# Exploring a minibinder interface with SsrA-binding protein

Target, SsrA-binding protein from Bacteria candidate phyla: MKILALNRRAKHDYELLERLEAGLVLAGQEVKSVKLGHVSLKGSFIHLRNGEAYLENCHIRRYSQASQIHAYEPTQSRKLLLKRKELDHLQTSKRAEGLAIIPTAIGVTRGLIKLEIAIGRGRKRYDKRQVARAKAIQKDASLEVKARLNN

Starting binder, 91 residues: MSEEEREILEKALSDIRNTMRNARQNAEAVLEAGDDEDMREKVKEGSESYLESDIENLKSQGFSEEGRRLIEETERELEKQLKEMIRRLEQ

Here is the predicted structure of the unmutated complex.
């Protein structure tokens, strides 16, 4: 697969456990823009709703020679094309604690555009639970100090 | 049918038609790419699931009798397009 765009943050933010390929439902002019590399996965994510998977916030530049497309939204939602077993697997994985579904790359093989996605676990240089507990402990201590001072 | 209901429904049906058209274009690309049986199955199964889900969602929203007839007419149109697309993917 020739890579056309990478989600550069994916491996930094997540431990990638599994990889899947998906098709994308794209308009013809979007296909042309993506093949030119006029696509960005920055800030994109996968949304599951009604048993389907969508690529959200992926920017595809309007193709310049598609003048009849006046109301085009470059970050519009795009449906993923997956097998039923793959969709079920994503839904099950989404329910598991600490797992996320991340778009990792857009590429092309023999003119066919594909999206690479991954199931990953969030990386933490910083224990978010320990930070949340520390903030809760600090808040409780602050309230106790406040109460004693107001006596 | 109220004017508000008509606008909502026509927008939703137009969106479904556009998505089906784009899915058919993806099917053409899969056929042109050749030896990618995995992607053919994804296009077939994903498109079937998508159409079923979107139509079921519209049918569940309590549109008027006129609205329901329009949904059913659109469903028949899109099912015909889907069947032809699948036939080509299975060649």
């Amino acid at each position: 697969m020739k890579i056309l765009a990478l989600n550069r943050r994916a491996k930094h933010d997540y431990e990638l456990l599994e990889r899947l390929e998906a098709g994308l439902v794209l308009a013809g002019q979007e296909v042309k823009s993506v093949k030119l590399g006029h696509v960005s996965l920055k800030g994109s994510f996968i949304h599951l709703r009604n048993g389907e998977a969508y690529l959200e916030n992926c920017h595809i530049r309007r193709y310049s020679q598609a003048s009849q497309i006046h109301a085009y939204e470059p970050t519009q939602s795009r449906k993923l094309l997956l097998k039923r077993k793959e969709l079920d697997h994503l839904q099950t994985s989404k329910r598991a604690e600490g797992l996320a579904i991340i778009p990792t790359a857009i590429g092309v093989t023999r003119g066919l555009i594909k999206l690479e996605i991954a199931i990953g676990r969030g990386r933490k240089r910083y224990d978010k639970r320990q930070v949340a507990r520390a903030k809760a402990i600090q808040k409780d201590a602050s309230l106790e100090v406040k109460a004693r001072l107001n006596n | 049918m109220s004017e508000e209901e008509r606008e909502i429904l026509e927008k939703a049906l137009s969106d479904i038609r556009n998505t089906m058209r784009n899915a058919r274009q993806n099917a053409e690309a899969v056929l042109e790419a050749g030896d990618d049986e995995d992607m053919r199955e994804k296009v077939k199964e994903g498109s079937e699931s998508y159409l079923e889900s979107d139509i079921e969602n519209l049918k569940s929203q309590g549109f008027s009798e006129e609205g329901r007839r329009l949904i059913e007419e659109t469903e028949r149109e899109l099912e015909k397009q889907l069947k032809e697309m699948i036939r080509r993917l299975e060649q």

The target site combines strand residues (including Gly23, Glu52, Lys79, Leu81, Leu112 and Lys114) with loop residues such as Lys83 and helical ones such as Glu86. The binder meets it with helices 1 and 2 and the loop between them. All structures and binding effects here are predictions from evaluating modelled interfaces, not measurements. Each variant is compared with the parent sequence, the best design so far.

## 1. Positions 36 and 42

What happens when p.Asp36Trp in the loop accompanies p.Lys42Arg in helix 2?

Result: The pair is predicted to be strongly deleterious, and no reliable binding arrangement emerges. In the parent, binder Asp36 forms a salt bridge with target Lys114, and binder Lys42 with target Glu86. Tryptophan removes a charge and arginine reshapes one, so either could be responsible.

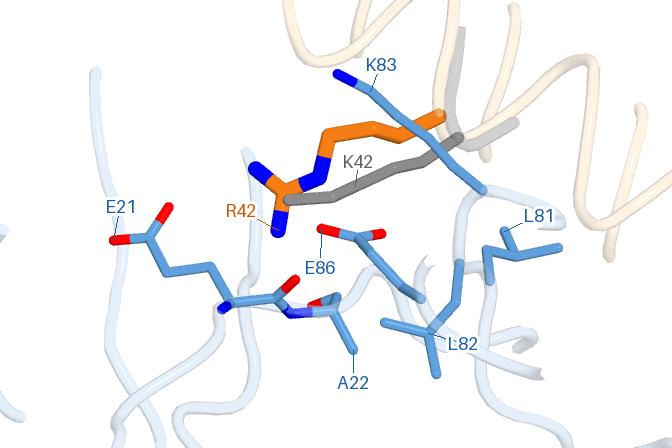
Binder p.Lys42Arg, overlaid on the parent's pose near target Glu21, Lys83 and Glu86, with the old side chain gray, the new one orange and target residues blue. Throughout, dashed lines are the polar contacts of just the one model drawn; some don't hold up in repeat predictions, and the text doesn't count them.

## 2. Position 50

How does p.Tyr50Phe in helix 2 fare?

Result: It is far superior by the score and becomes the parent sequence. Binder Phe50 keeps tyrosine's backbone hydrogen bond to target Glu52 and its contact with Lys79, and now also rests against Glu52. Without the hydroxyl, the ring may fit better along the nonpolar stems of these charged side chains.

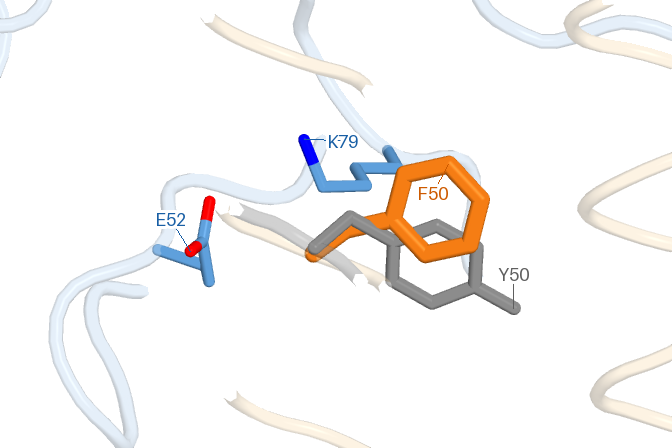
Binder p.Tyr50Phe beside target Glu52 and Lys79.

## 3. Position 49

What does p.Ser49Ala do in helix 2?

Result: The variant is far inferior by the score and cannot be placed on the target with confidence. Binder Ser49 hydrogen-bonds to target Glu52. Alanine lacks the hydroxyl, suggesting that this bond helps anchor the helix.

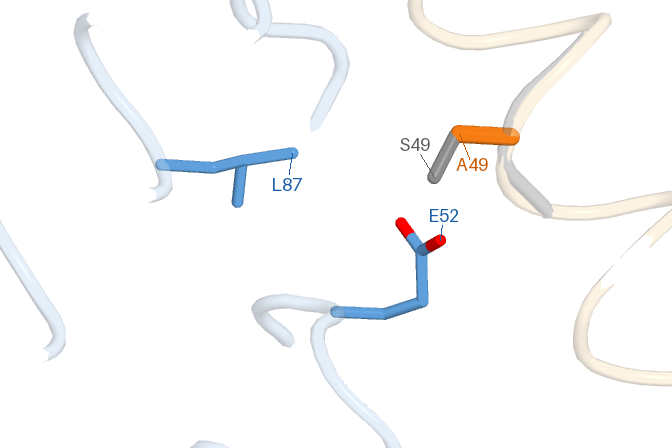
Binder p.Ser49Ala, overlaid on the parent's pose near target Glu52 and Leu87.

## 4. Position 35

What follows from p.Asp35Ser in the loop?

Result: The prediction is strongly deleterious, with no dependable pose. Binder Asp35 only grazes target Arg110, so contacts explain little. Its charge or its influence on loop shape might matter.

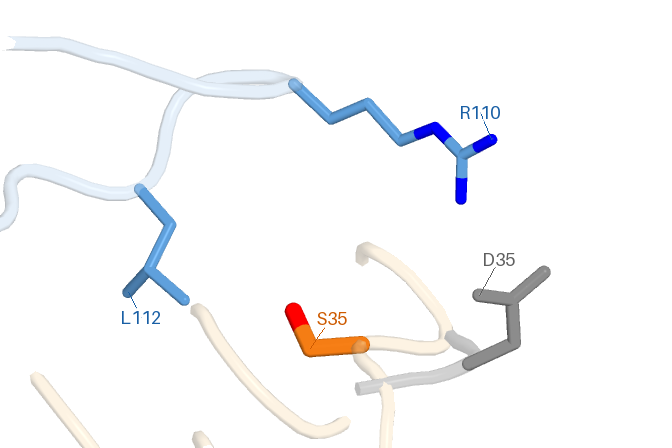
Binder p.Asp35Ser, overlaid on the parent's pose near target Arg110 and Leu112.

## 5. Positions 30 and 50

How do p.Val30Arg in helix 1 and p.Phe50Asp in helix 2 perform together?

Result: They are far inferior by the score, and the binding mode is unresolved. In the parent, binder Val30 lies against target Leu112, and Phe50 against target Glu52 and Lys79. Both substitutions put charge where nonpolar side chains packed, and their effects cannot be separated.

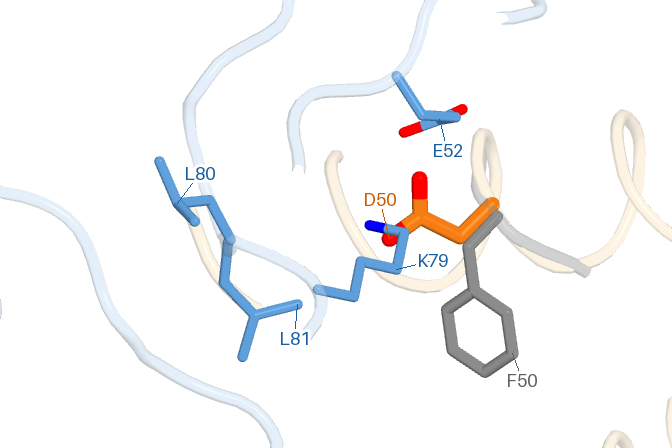
Binder p.Phe50Asp, overlaid on the parent's pose near target Glu52, Lys79 and Leu81.

## 6. Position 41

What is the effect of p.Glu41Asp in helix 2?

Result: It is predicted to be neutral, so the parent stays. The shorter acid still contacts target Lys83. Binder Asp38 no longer sits close to the like-charged target Glu86, but this brings no evident gain.

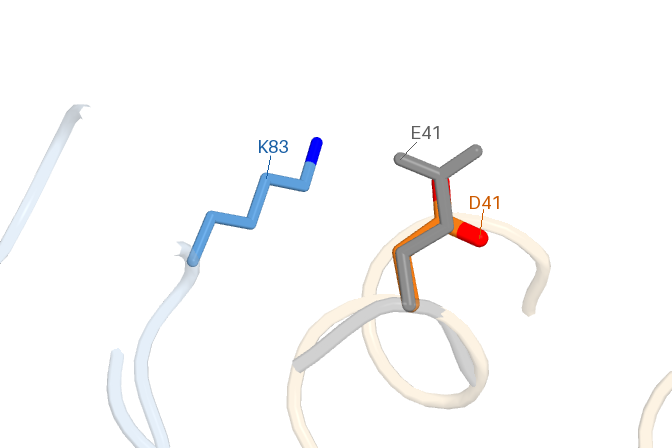
Binder p.Glu41Asp beside target Lys83.

## 7. Positions 8 and 26

What comes of combining p.Ile8Lys and p.Asn26Leu in helix 1?

Result: The combination is predicted to be strongly beneficial, and both substitutions enter the parent sequence. Binder Asn26 hydrogen-bonded to the backbone of target Leu24 and touched Leu81, whereas Leu26 settles against target Gly23. Binder Met39, Lys42 and Val43 gain contacts with target Ala22, Glu21 and Leu81, respectively.

Glycine leaves its strand exposed, and leucine may cover that surface well. Position 8 has no lasting target contact before or after, but an indirect contribution remains possible.

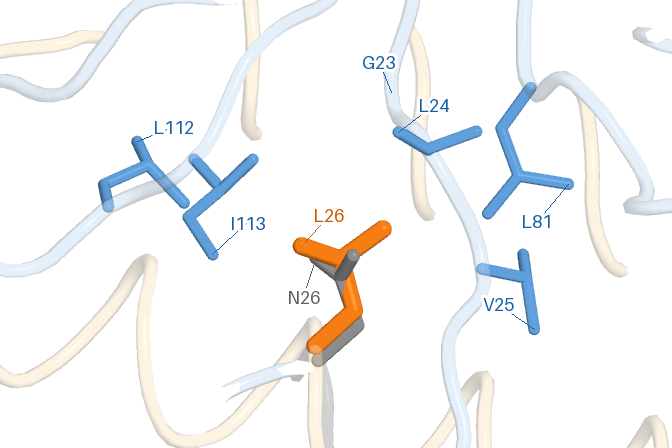
Binder p.Asn26Leu near target Gly23, Leu24 and Leu81.

## 8. Positions 22 and 42

How does p.Asn22Ile in helix 1 fare alongside p.Lys42His in helix 2?

Result: By the score, this variant is far inferior, and it binds in a different modelled pose. Binder residue 22 leaves target Leu26 and Ala27 for Gly23 and Lys114. Binder His42 meets target Val31 and Leu112 and hydrogen-bonds to Lys35, abandoning lysine's bonds to Glu21 and Glu86. Histidine is shorter and mostly uncharged, which may unsettle the original arrangement, though isoleucine could also contribute.

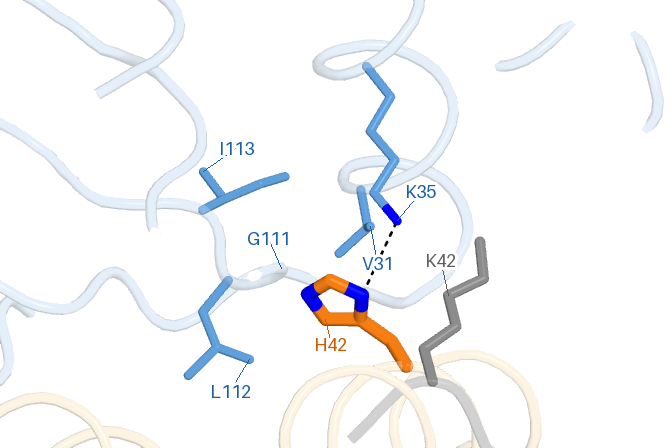
Binder p.Lys42His near target Val31, Lys35 and Leu112, with the old binder overlaid on the new pose.

## 9. Position 46

What happens with p.Gly46Ala in helix 2?

Result: A large deleterious effect is predicted, and no convincing complex forms in the model. Binder Gly46 lightly brushes target Glu52, Leu81 and Leu82. Even a methyl group may disturb the close approach of the helix.

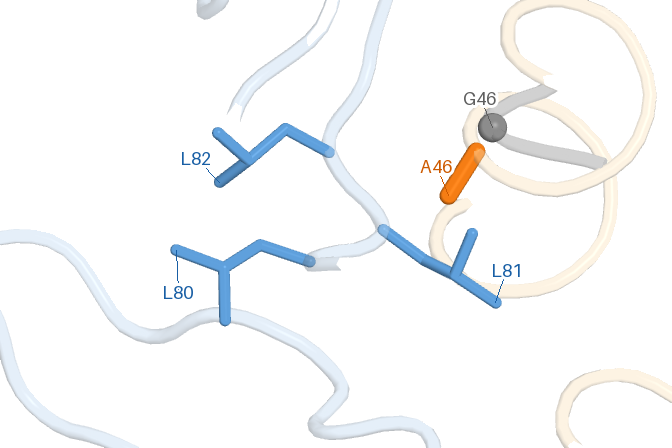
Binder p.Gly46Ala, overlaid on the parent's pose near target Leu80, Leu81 and Leu82.

## 10. Position 39

How does p.Met39Leu in helix 2 compare?

Result: The score is about level, and methionine stays. Binder Met39 spans target Ala22, Gly23, Leu112 and Lys114, while branched leucine reaches only Leu112. Binder Leu26 and Lys42 also lose some packing. New contacts may compensate: binder Asp36 touches target Leu112, and binder Ser53 hydrogen-bonds to target Glu52.

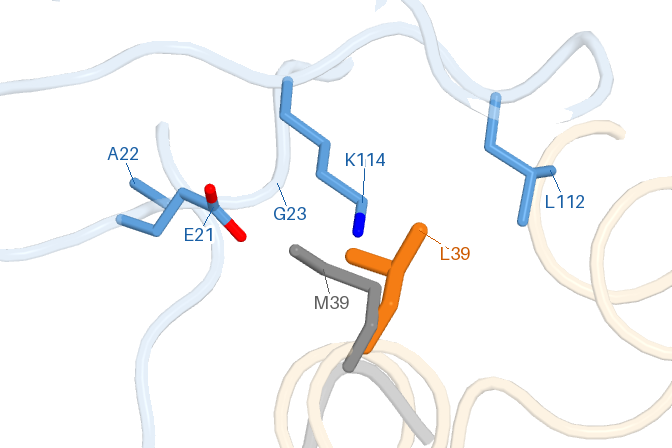
Binder p.Met39Leu near target Ala22, Gly23, Leu112 and Lys114.

## 11. Position 26

What does p.Leu26Trp do in helix 1?

Result: It is far inferior by the score. Binder Trp26 keeps the contact with target Gly23, adds Leu81 and Leu112, and hydrogen-bonds to the Ile113 backbone. However, binder Ala33 loses target Leu112, and binder Met39 loses target Ala22 and Gly23. The large ring seems to make its contacts at its neighbors' expense.

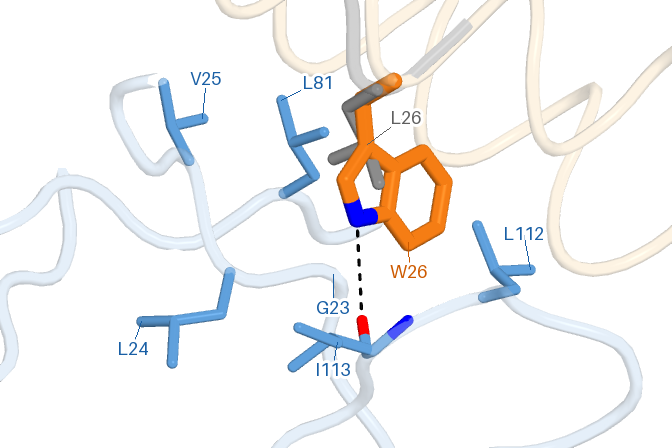
Binder p.Leu26Trp near target Gly23, Leu81, Leu112 and Ile113.

## 12. Position 22

What follows from p.Asn22Asp in helix 1?

Result: The prediction is neutral, leaving the parent unchanged. Aspartate lies against target Leu26 and Ala27 just as asparagine does. Their similar shape apparently matters more here than the difference in charge.

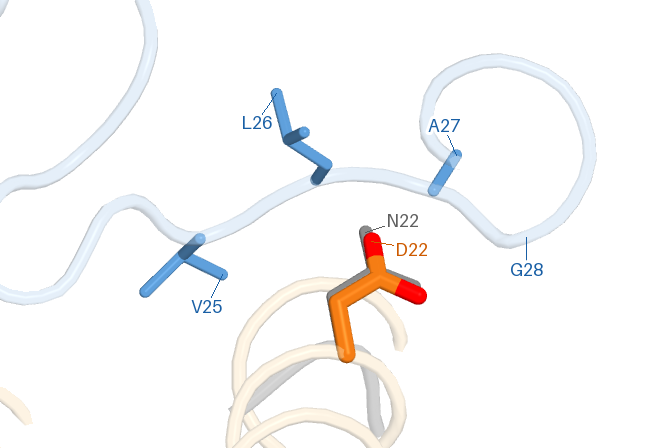
Binder p.Asn22Asp beside target Leu26 and Ala27.

## 13. Positions 42 and 50

How do p.Lys42Leu and p.Phe50Tyr perform together in helix 2?

Result: The pair is predicted to be strongly deleterious. Binder Leu42 contacts target Leu81, Leu82 and Lys83, but cannot reproduce lysine's salt bridge to Glu86 or its hydrogen bond to the Glu21 backbone. Binder Tyr50 touches more of the target than phenylalanine and hydrogen-bonds to the backbones of target Ala53 and Leu80, while binder Glu45 loses its bond to the target Arg84 backbone. Tyrosine was already the poorer choice in variant 2, so the loss cannot be assigned to Leu42 alone.

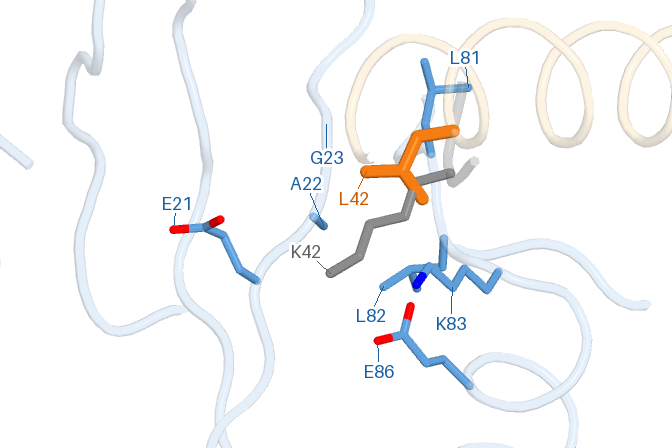
Binder p.Lys42Leu near target Glu21, Leu81, Lys83 and Glu86.

## 14. Positions 50 and 54

What comes of pairing p.Phe50Asp with p.Asp54Ala in helix 2?

Result: The variant is far inferior by the score, with no trustworthy placement on the target. Binder Asp54 makes only glancing contact with target Tyr54 in the parent. Replacing binder Phe50 removes a ring and puts an acid near target Glu52. That is a plausible cause, shared with variant 5, but neither variant isolates it.

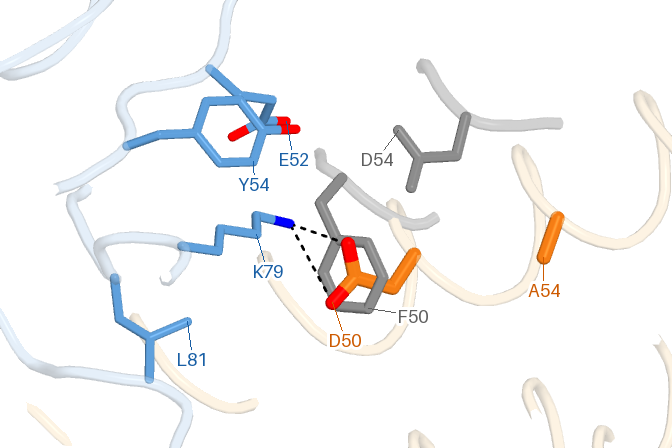
Binder p.Phe50Asp and p.Asp54Ala, overlaid on the parent's pose near target Glu52, Tyr54 and Lys79.

## 15. Position 46

What is the effect of p.Gly46Tyr in helix 2?

Result: It is predicted to be strongly deleterious. Binder Tyr46 reaches target Val25, Lys79 and Leu81, but binder Leu26, Met39 and Lys42 lose their packing against target Gly23, Ala22 and Glu21, respectively. Together with the alanine result, this suggests that a side chain here disturbs how the helices sit.

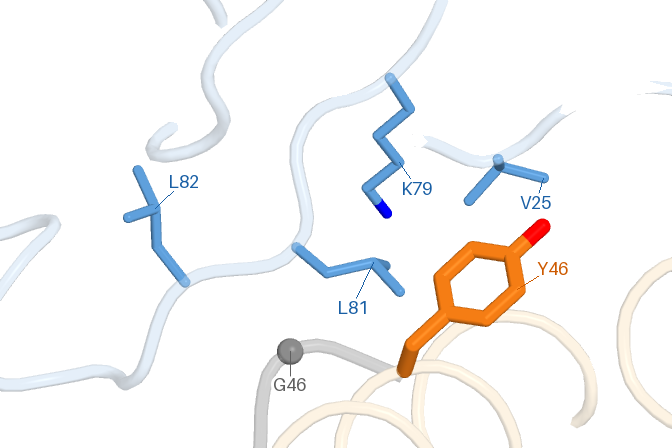
Binder p.Gly46Tyr near target Val25, Lys79 and Leu81.

## What the predictions favor

The best design is variant 7, carrying p.Ile8Lys, p.Asn26Leu and p.Tyr50Phe. It is far superior to the start by the score, and its interface is predicted with confidence.

Final binder: MSEEEREKLEKALSDIRNTMRNARQLAEAVLEAGDDEDMREKVKEGSESFLESDIENLKSQGFSEEGRRLIEETERELEKQLKEMIRRLEQ

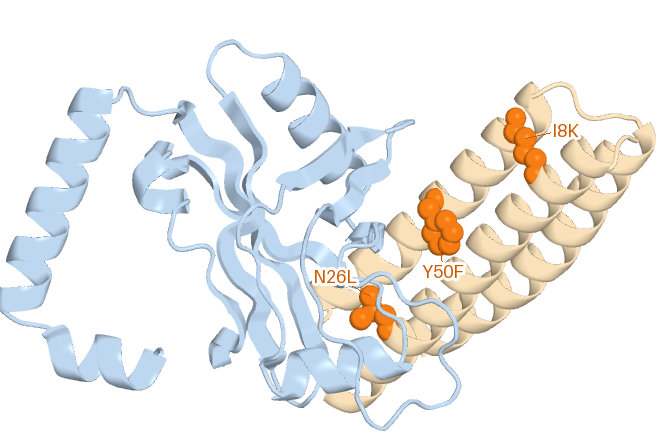
The final complex, with the target pale blue, the binder pale orange and side chains that differ from the start as orange spheres.

The predictions favor moderately sized nonpolar side chains over target Gly23 and Leu112: binder Leu26, Val30 and methionine or leucine at 39. Near target Glu52 and Lys79, they favor phenylalanine at binder position 50 and the hydroxyl of Ser49. Position 46 does best as glycine.

The modelled salt bridges also appear worth keeping: binder Asp36 with target Lys114, Asp38 with target Lys83, and Lys42 with target Glu86. The evidence is less direct, since positions 36 and 42 change only in paired substitutions and position 38 is untested. Binder Asp35 is favored over serine despite its slight contact, while positions 22 and 41 tolerate aspartate.

The predictions argue against tryptophan at 26, added bulk at 46 and, more tentatively, charge at 30 or 50. Extra contacts from one large side chain appear to be a poor trade when its neighbors lose theirs.